# Side-chain replacements in a minibinder against a DUF6795 protein

The target was the DUF6795 domain-containing protein from Teredinibacter sp. KSP-S5-2.

Target sequence: MSMLFPKKVCLFSGFTGQITFEGKPLPNVRVKRSYSFENKHTEEETTTDDQGYFTFESAWAKTRAPFIAQFVVEQHIYVYYQETEYQVWSAGKLLENEFGEFGEGVERLKSFSCELTEEIRSLRLRPGLALTNCRWE

Starting binder: NNDSEMKLLIELLEEFDEEIDNDDDDDDDDIEAALAAVLALMGRNLAGASKSNRDRASRLLDRIIKKFQ

Co-folded model of the target and the binder:
């Protein structure tokens, strides 16, 4: 039935995360997320609360071509602190479902955090890939 | 979007290149999917990457793609 109606796909899962610097939560810093899908680029911004938490909602789209090309969404999260842009998350999301950027079978996150002083590492998430200094459970 | 991300992506491509040579055919589909994620991320990193890293990435991609043909 997806061929008769566009199906709904998740471009970026929504979750709450915490930003820290040298182990301390950072209140009132800008957090920007961006995603690119089918040559369309979207950016959204928020600000951390008093305990360093930010929240984004899941971003959805409708598509009619589920059988033509590999589903891929390019995702980024940036944090701006003390005149520095920290790229804390860069990922290729290959699964259409919510939380699919964290690997097959993930249905929710218990936690997500990014320590700005940590180095960016590559993580293979089968399927999927992240370049990040964030951690999640 | 700087040269450090490109270096990480190149290291991943080197791992893929070696895995294709050493793994059986069943793992190649997983590597092909991961390659799609790498290509998506590389597109935005090319402008900020050094010429040396752009050339390395291009040659490595060509070698990997030929292994799937």
């Amino acid at each position: 039935m997806s061929m008769l109606f566009p199906k709904k796909v998740c471009l970026f899962s929504g979750f709450t995360g915490q930003i820290t610097f040298e182990g301390k939560p950072l209140p009132n810093v800008r957090v920007k997320r961006s995603y690119s899908f089918e040559n369309k680029h979207t950016e959204e911004e928020t600000t951390t609360d008093d305990q360093g938490y930010f929240t984004f909602e899941s971003a959805w789209a409708k598509t009619r071509a589920p059988f033509i090309a590999q589903f891929v969404v390019e995702q980024h999260i940036y944090v701006y602190y003390q005149e520095t842009e920290y790229q804390v998350w860069s990922a290729g999301k290959l699964l259409e479902n919510e939380f699919g950027e964290f690997g097959e079978g993930v249905e929710r996150l218990k936690s997500f955090s990014c320590e700005l002083t940590e180095e960016i590492r590559s993580l293979r998430l089968r399927p999927g890939l992240a370049l990040t200094n964030c951690r999640w459970e | 979007n700087n040269d450090s991300e490109m270096k990480l992506l190149i290291e991943l491509l080197e791992e893929f290149d070696e895995e294709i040579d050493n793994d059986d055919d069943d793992d190649d589909d997983d590597i092909e999917a991961a390659l799609a994620a790498v290509l998506a991320l590389m597109g935005r990193n090319l402008a900020g990457a050094s010429k040396s890293n752009r050339d390395r990435a291009s040659r490595l991609l060509d070698r990997i793609i030929k292994k799937f043909q």

All structures and binding outcomes here were predicted by computation, and none was measured.

## L9W

Leu9, in the binder's first helix, rested against target Leu131. With tryptophan there, predicted affinity fell sharply. The mutant had no reliable binding arrangement, which suggested that the bulky ring was hard to accommodate in this sequence.

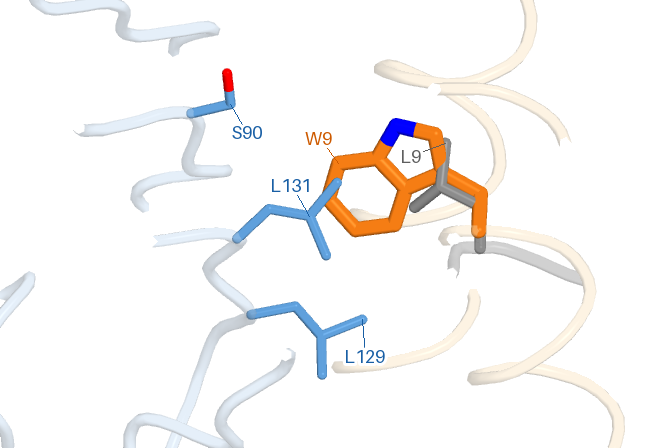
L9W beside target Ser90, Leu129 and Leu131, with the old side chain gray, the new one orange and target residues blue. Throughout, dashed lines are the polar contacts of just the one model drawn; the text goes by what most predictions agree on, which may be fewer bonds.

## A33G

Ala33, in the binder's second helix, grazed target Leu94. A33G seemed to enhance predicted affinity and became the parent sequence. Glycine lightly touched target Leu94 and Gly128; losing the methyl group may have let the helix settle more comfortably.

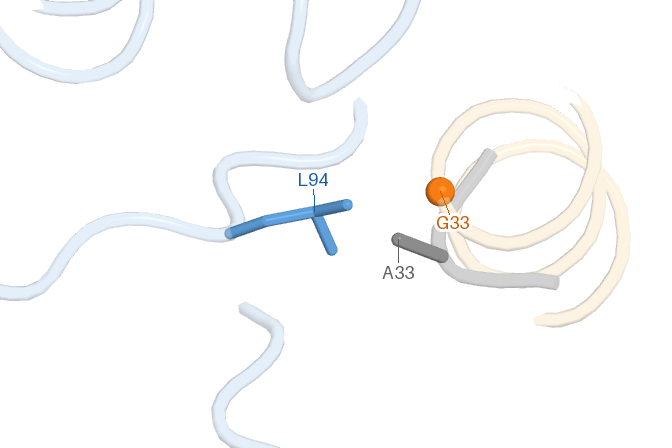
A33G beside target Leu94.

## L9W + F16L

Binder Leu9 contacted target Leu131, and binder Phe16 lay against target Arg124. With these replacements, the modelled grip was much worse. Again no dependable complex emerged, so shrinking residue 16 evidently did not rescue the tryptophan.

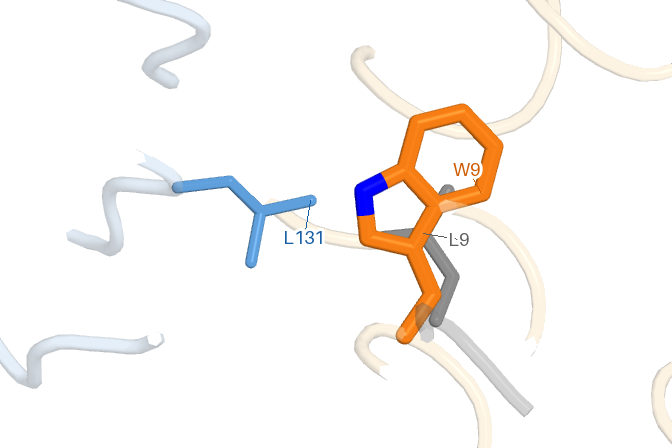
L9W beside target Leu131.

## G33Y

Binder Gly33 brushed target Leu94 and Gly128. With tyrosine substituted, affinity was expected to drop steeply. The ring met target Leu94 and Pro127, but binder Arg44 lost its salt bridge to target Glu74. Extra bulk may have displaced the helix.

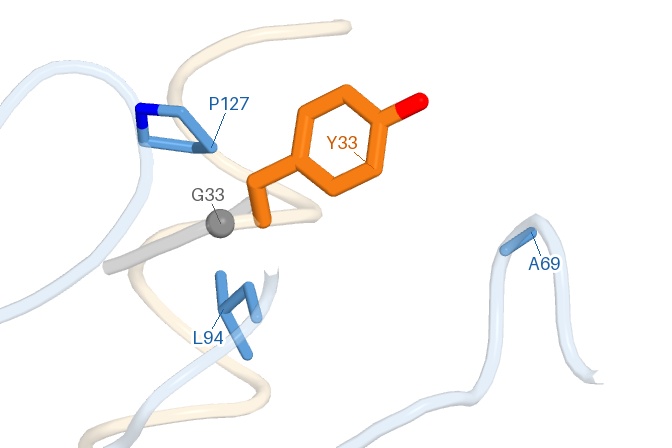
G33Y near target Ala69, Leu94 and Pro127.

## E5R + L9W + A34E

Binder Glu5 hydrogen-bonded to target Gln87 and Ser90 and, like Leu9, touched target Leu131. Binder Ala34 lay against target Leu129. The combination appeared to raise predicted affinity and became the parent sequence.

Arg5 hydrogen-bonded to target Ser90 and the Gln87 backbone, while Trp9 covered target Leu129 and Leu131. Binder Glu34 formed a salt bridge with target Arg124, as did the unchanged Glu15. Better charge pairing and wider nonpolar contact plausibly helped, though credit could not be divided. A tryptophan that had failed earlier was now accommodated, so its effect depended on the surrounding sequence.

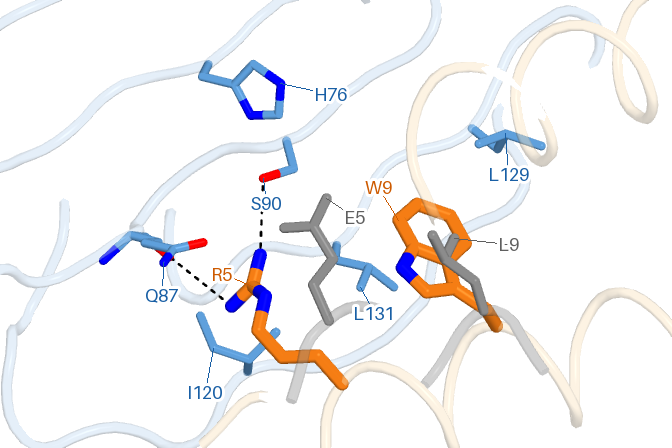
E5R and L9W near target Gln87, Ser90, Leu129 and Leu131.

## W9Y + G33W

Binder Trp9 covered target Leu129 and Leu131, while Gly33 skimmed target Gln70 and Leu94. This mutant gripped far less well in the prediction. Tyr9 kept only Leu131, and Trp33 pressed against target Gln70, Leu94, Leu95 and Pro127. Either replacement could have been responsible, but an aromatic residue at 33 had again added contact in a poorer design.

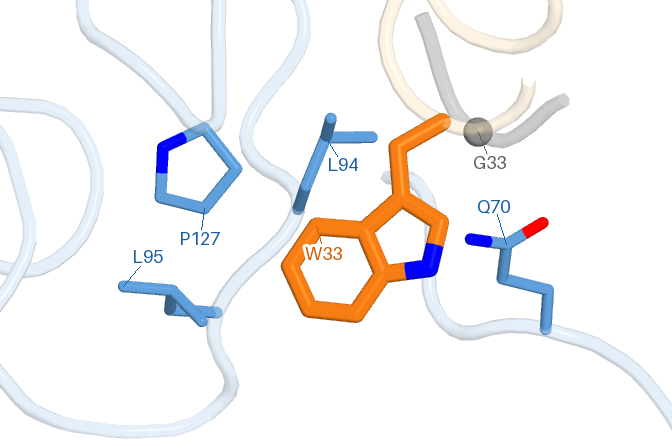
G33W among target Gln70, Leu94, Leu95 and Pro127.

## G33P + R44E

Binder Gly33 lay lightly against target Gln70 and Leu94; binder Arg44 paired with target Glu74 and hydrogen-bonded to His76. After both replacements, computed affinity stayed about level, and the parent sequence was retained. Pro33 contacted Gln70, while Glu44 placed a like charge near Glu74. The contacts did not explain this tolerance: either the salt bridge mattered little or proline compensated.

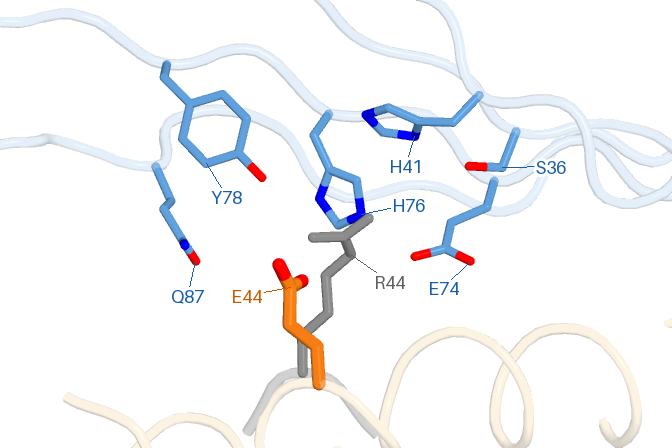
R44E near target His41, Glu74 and His76.

## E15M

Binder Glu15 formed a salt bridge with target Arg124. E15M seemed to diminish predicted affinity. Methionine still lay against the arginine but could not complement its charge, suggesting that the carboxylate was the useful feature.

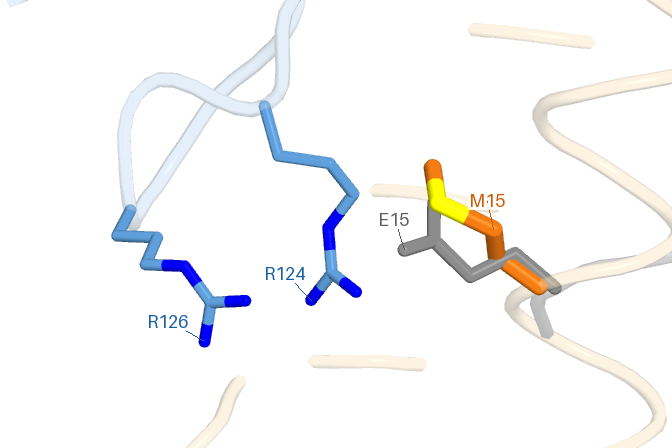
E15M near target Arg124 and Arg126.

## R5Y + E34S + R44L

Binder Arg5 hydrogen-bonded to target Gln87 and Ser90, while binder Glu34 and Arg44 paired with target Arg124 and Glu74, respectively. With all three replaced, the modelled grip weakened greatly. Tyr5 kept the Gln87 backbone bond but lost Ser90, and neither Ser34 nor Leu44 could form a salt bridge. These polar losses probably added up, although none was isolated.

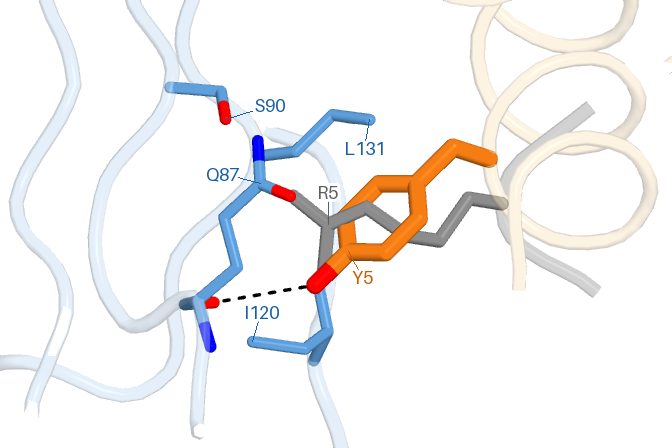
R5Y near target Gln87, Ser90, Ile120 and Leu131.

## F16L + D26E

Binder Phe16 leaned on target Arg124, whereas Asp26, in the binder's loop, had no lasting target contact. Predicted affinity increased, and this mutant became the parent sequence. Leu16 only grazed Arg124, and Glu26 remained unengaged. The contacts offered no clear explanation, though a smaller residue at 16 may have eased crowding around the arginine.

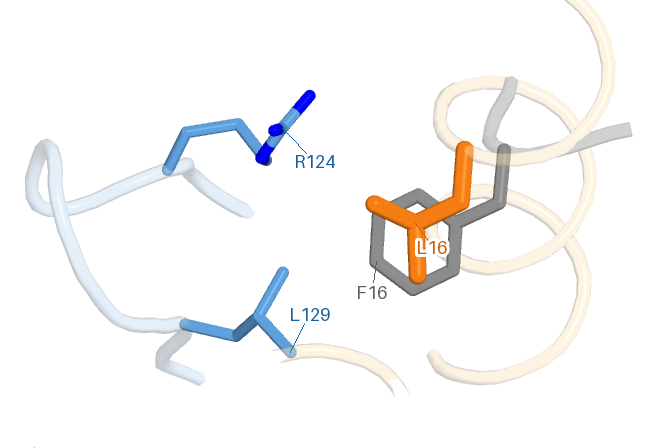
F16L near target Arg124 and Leu129.

## W9M

In the new parent sequence, binder Trp9 lay against target Ser90 and Leu131. W9M appeared to lower computed affinity. Methionine retained only Leu131, and binder Leu41 lost contact with target Glu74. This single replacement suggested that the broad ring now filled the site better than a flexible chain.

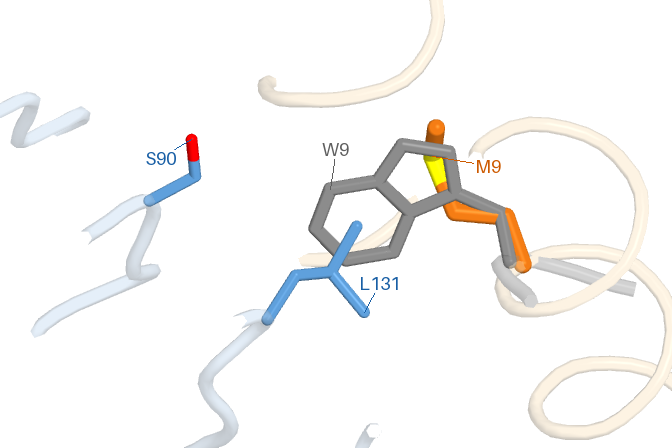
W9M beside target Ser90 and Leu131.

## W9L + L41M + G43R

Binder Trp9 touched target Ser90 and Leu131, Leu41 touched target Glu74, Ser90 and Ala91, and Gly43 had no steady partner. With these replacements, the predicted grip was worse. Leu9 lost Ser90, Met41 lost Glu74, and Arg43 only brushed Glu74. Reduced packing on the target's strands was a likely cause.

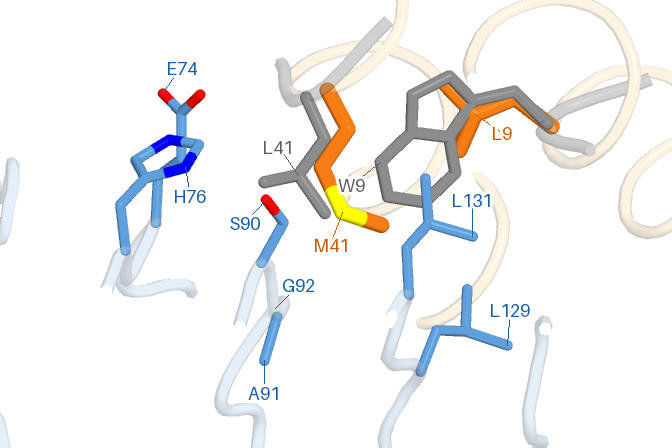
L41M and W9L near target Glu74, Ser90, Ala91 and Leu131.

## W9L + E11G + L41M

Binder Trp9 and Leu41 shared target Ser90 as a contact, while binder Glu11 skimmed target Ser122. For this mutant, affinity was expected to decrease. Leu9 touched only target Leu131, Met41 exchanged target Glu74 for Leu129, and Gly11 made no stable contact. Losing the ring probably hurt again, and glycine may also have loosened the helix.

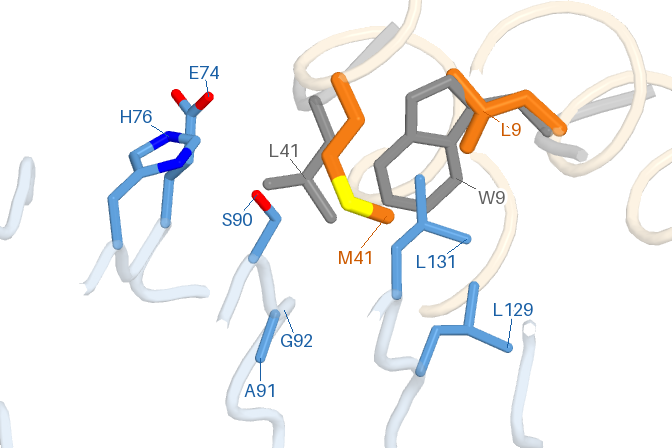
L41M and W9L near target Ser90, Ala91, Leu129 and Leu131.

## S4K

Binder Ser4 had no consistent target contact. S4K seemed to leave predicted affinity essentially intact and was not carried forward. Lysine formed a salt bridge with target Glu119, but exposed pairs at an interface's edge often gain little over contact with water.

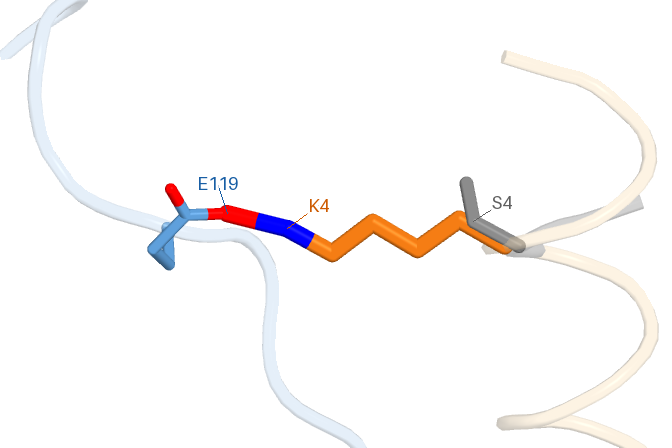
S4K beside target Glu119.

## W9V + E11T + E19Y

Binder Trp9 covered target Ser90 and Leu131, Glu11 grazed target Ser122, and Glu19 paired with target Arg124. With these replacements, the computed grip was far worse. Val9 scarcely reached Leu131, and neither Thr11 nor Tyr19 engaged the target. Losing both the ring and a salt bridge probably outweighed new contacts along the binder's second helix.

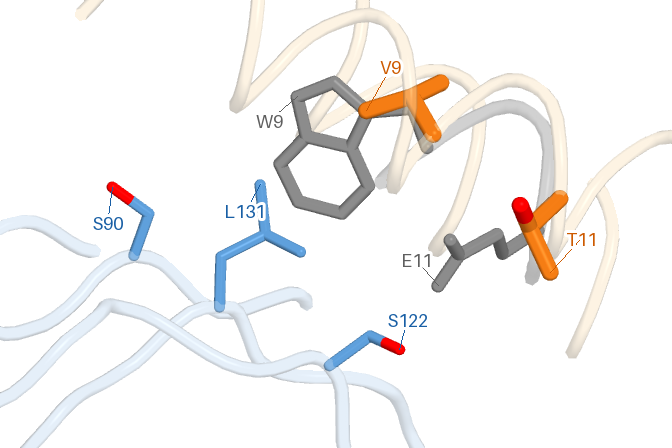
W9V and E11T near target Ser90, Ser122 and Leu131.

## E11P

Binder Glu11 made only glancing contact with target Ser122. With proline in its place, predicted affinity declined. Pro11 had no steady partner, and binder Leu8 traded its packing against Ser122 for a backbone hydrogen bond. Proline, which lacks an amide hydrogen, likely distorted the first helix.

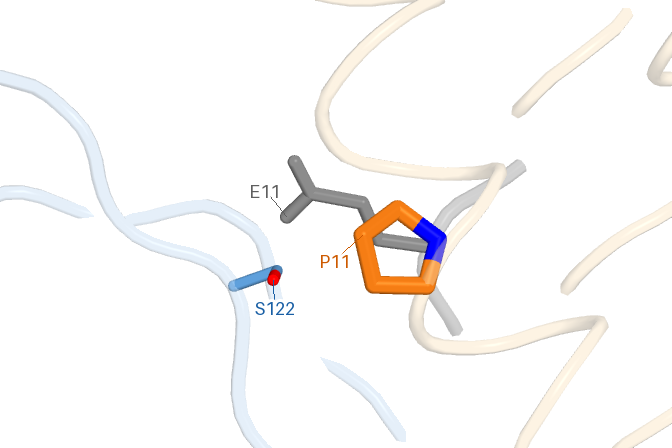
E11P beside target Ser122.

## L12F + E34Y

Binder Leu12 nestled against target Ser122, Leu123 and Leu129, while binder Glu34 paired with target Arg124 and touched Leu129. The replacements appeared to reduce modelled affinity greatly. Phe12 contacted Arg124 and Leu129 but left Ser122 and Leu123. Tyr34 gave up the salt bridge, lying against target Arg124, Pro127 and Gly128 and hydrogen-bonding to the Leu125 backbone. Crowding and lost charge pairing were both plausible causes.

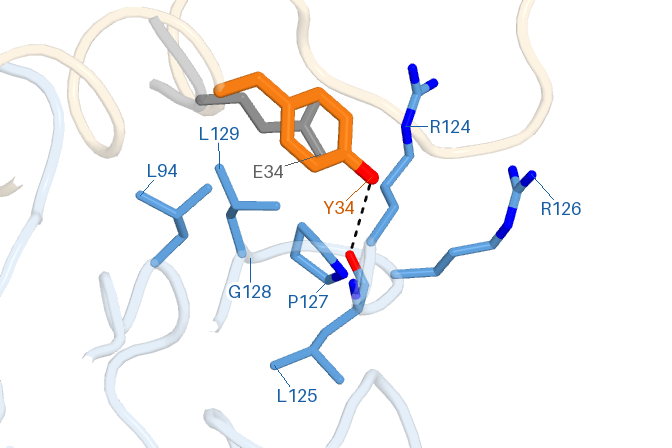
E34Y near target Arg124, Leu125, Pro127 and Gly128.

## What the predictions favored

The best design carried E5R + L9W + F16L + D26E + A33G + A34E. It was predicted to bind far better than the starting binder, with a confidently modelled interface.

Final binder: NNDSRMKLWIELLEELDEEIDNDDDEDDDDIEGELAAVLALMGRNLAGASKSNRDRASRLLDRIIKKFQ

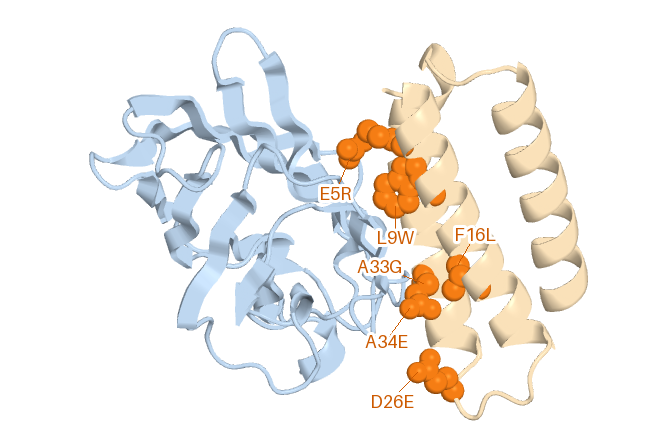
The final complex, with the target pale blue, the binder pale orange and side chains differing from the start as orange spheres.

The predictions favored nonpolar packing against the target's strands. Binder Leu8, Trp9, Leu12 and Val38 covered the surface around target Ile120, Ser122, Leu129 and Leu131, while binder Leu41 met target Ser90 and Ala91. Tryptophan was preferred at position 9, but only once Arg5 and Glu34 were present.

Around this core, the models favored acidic residues at binder positions 15, 19 and 34 facing target Arg124, with the most direct evidence for Glu15. Binder Arg5 supplied hydrogen bonds to target Gln87 and Ser90. Binder Arg44 paired with target Glu74, although the need for that pairing remained uncertain.

Binder position 33 was best kept compact, and leucine at 16 was favored together with Glu26. The predictions argued against aromatic bulk at 33, proline at 11 and removal of the acids around target Arg124, as well as the combination of aromatic residues at 12 and 34.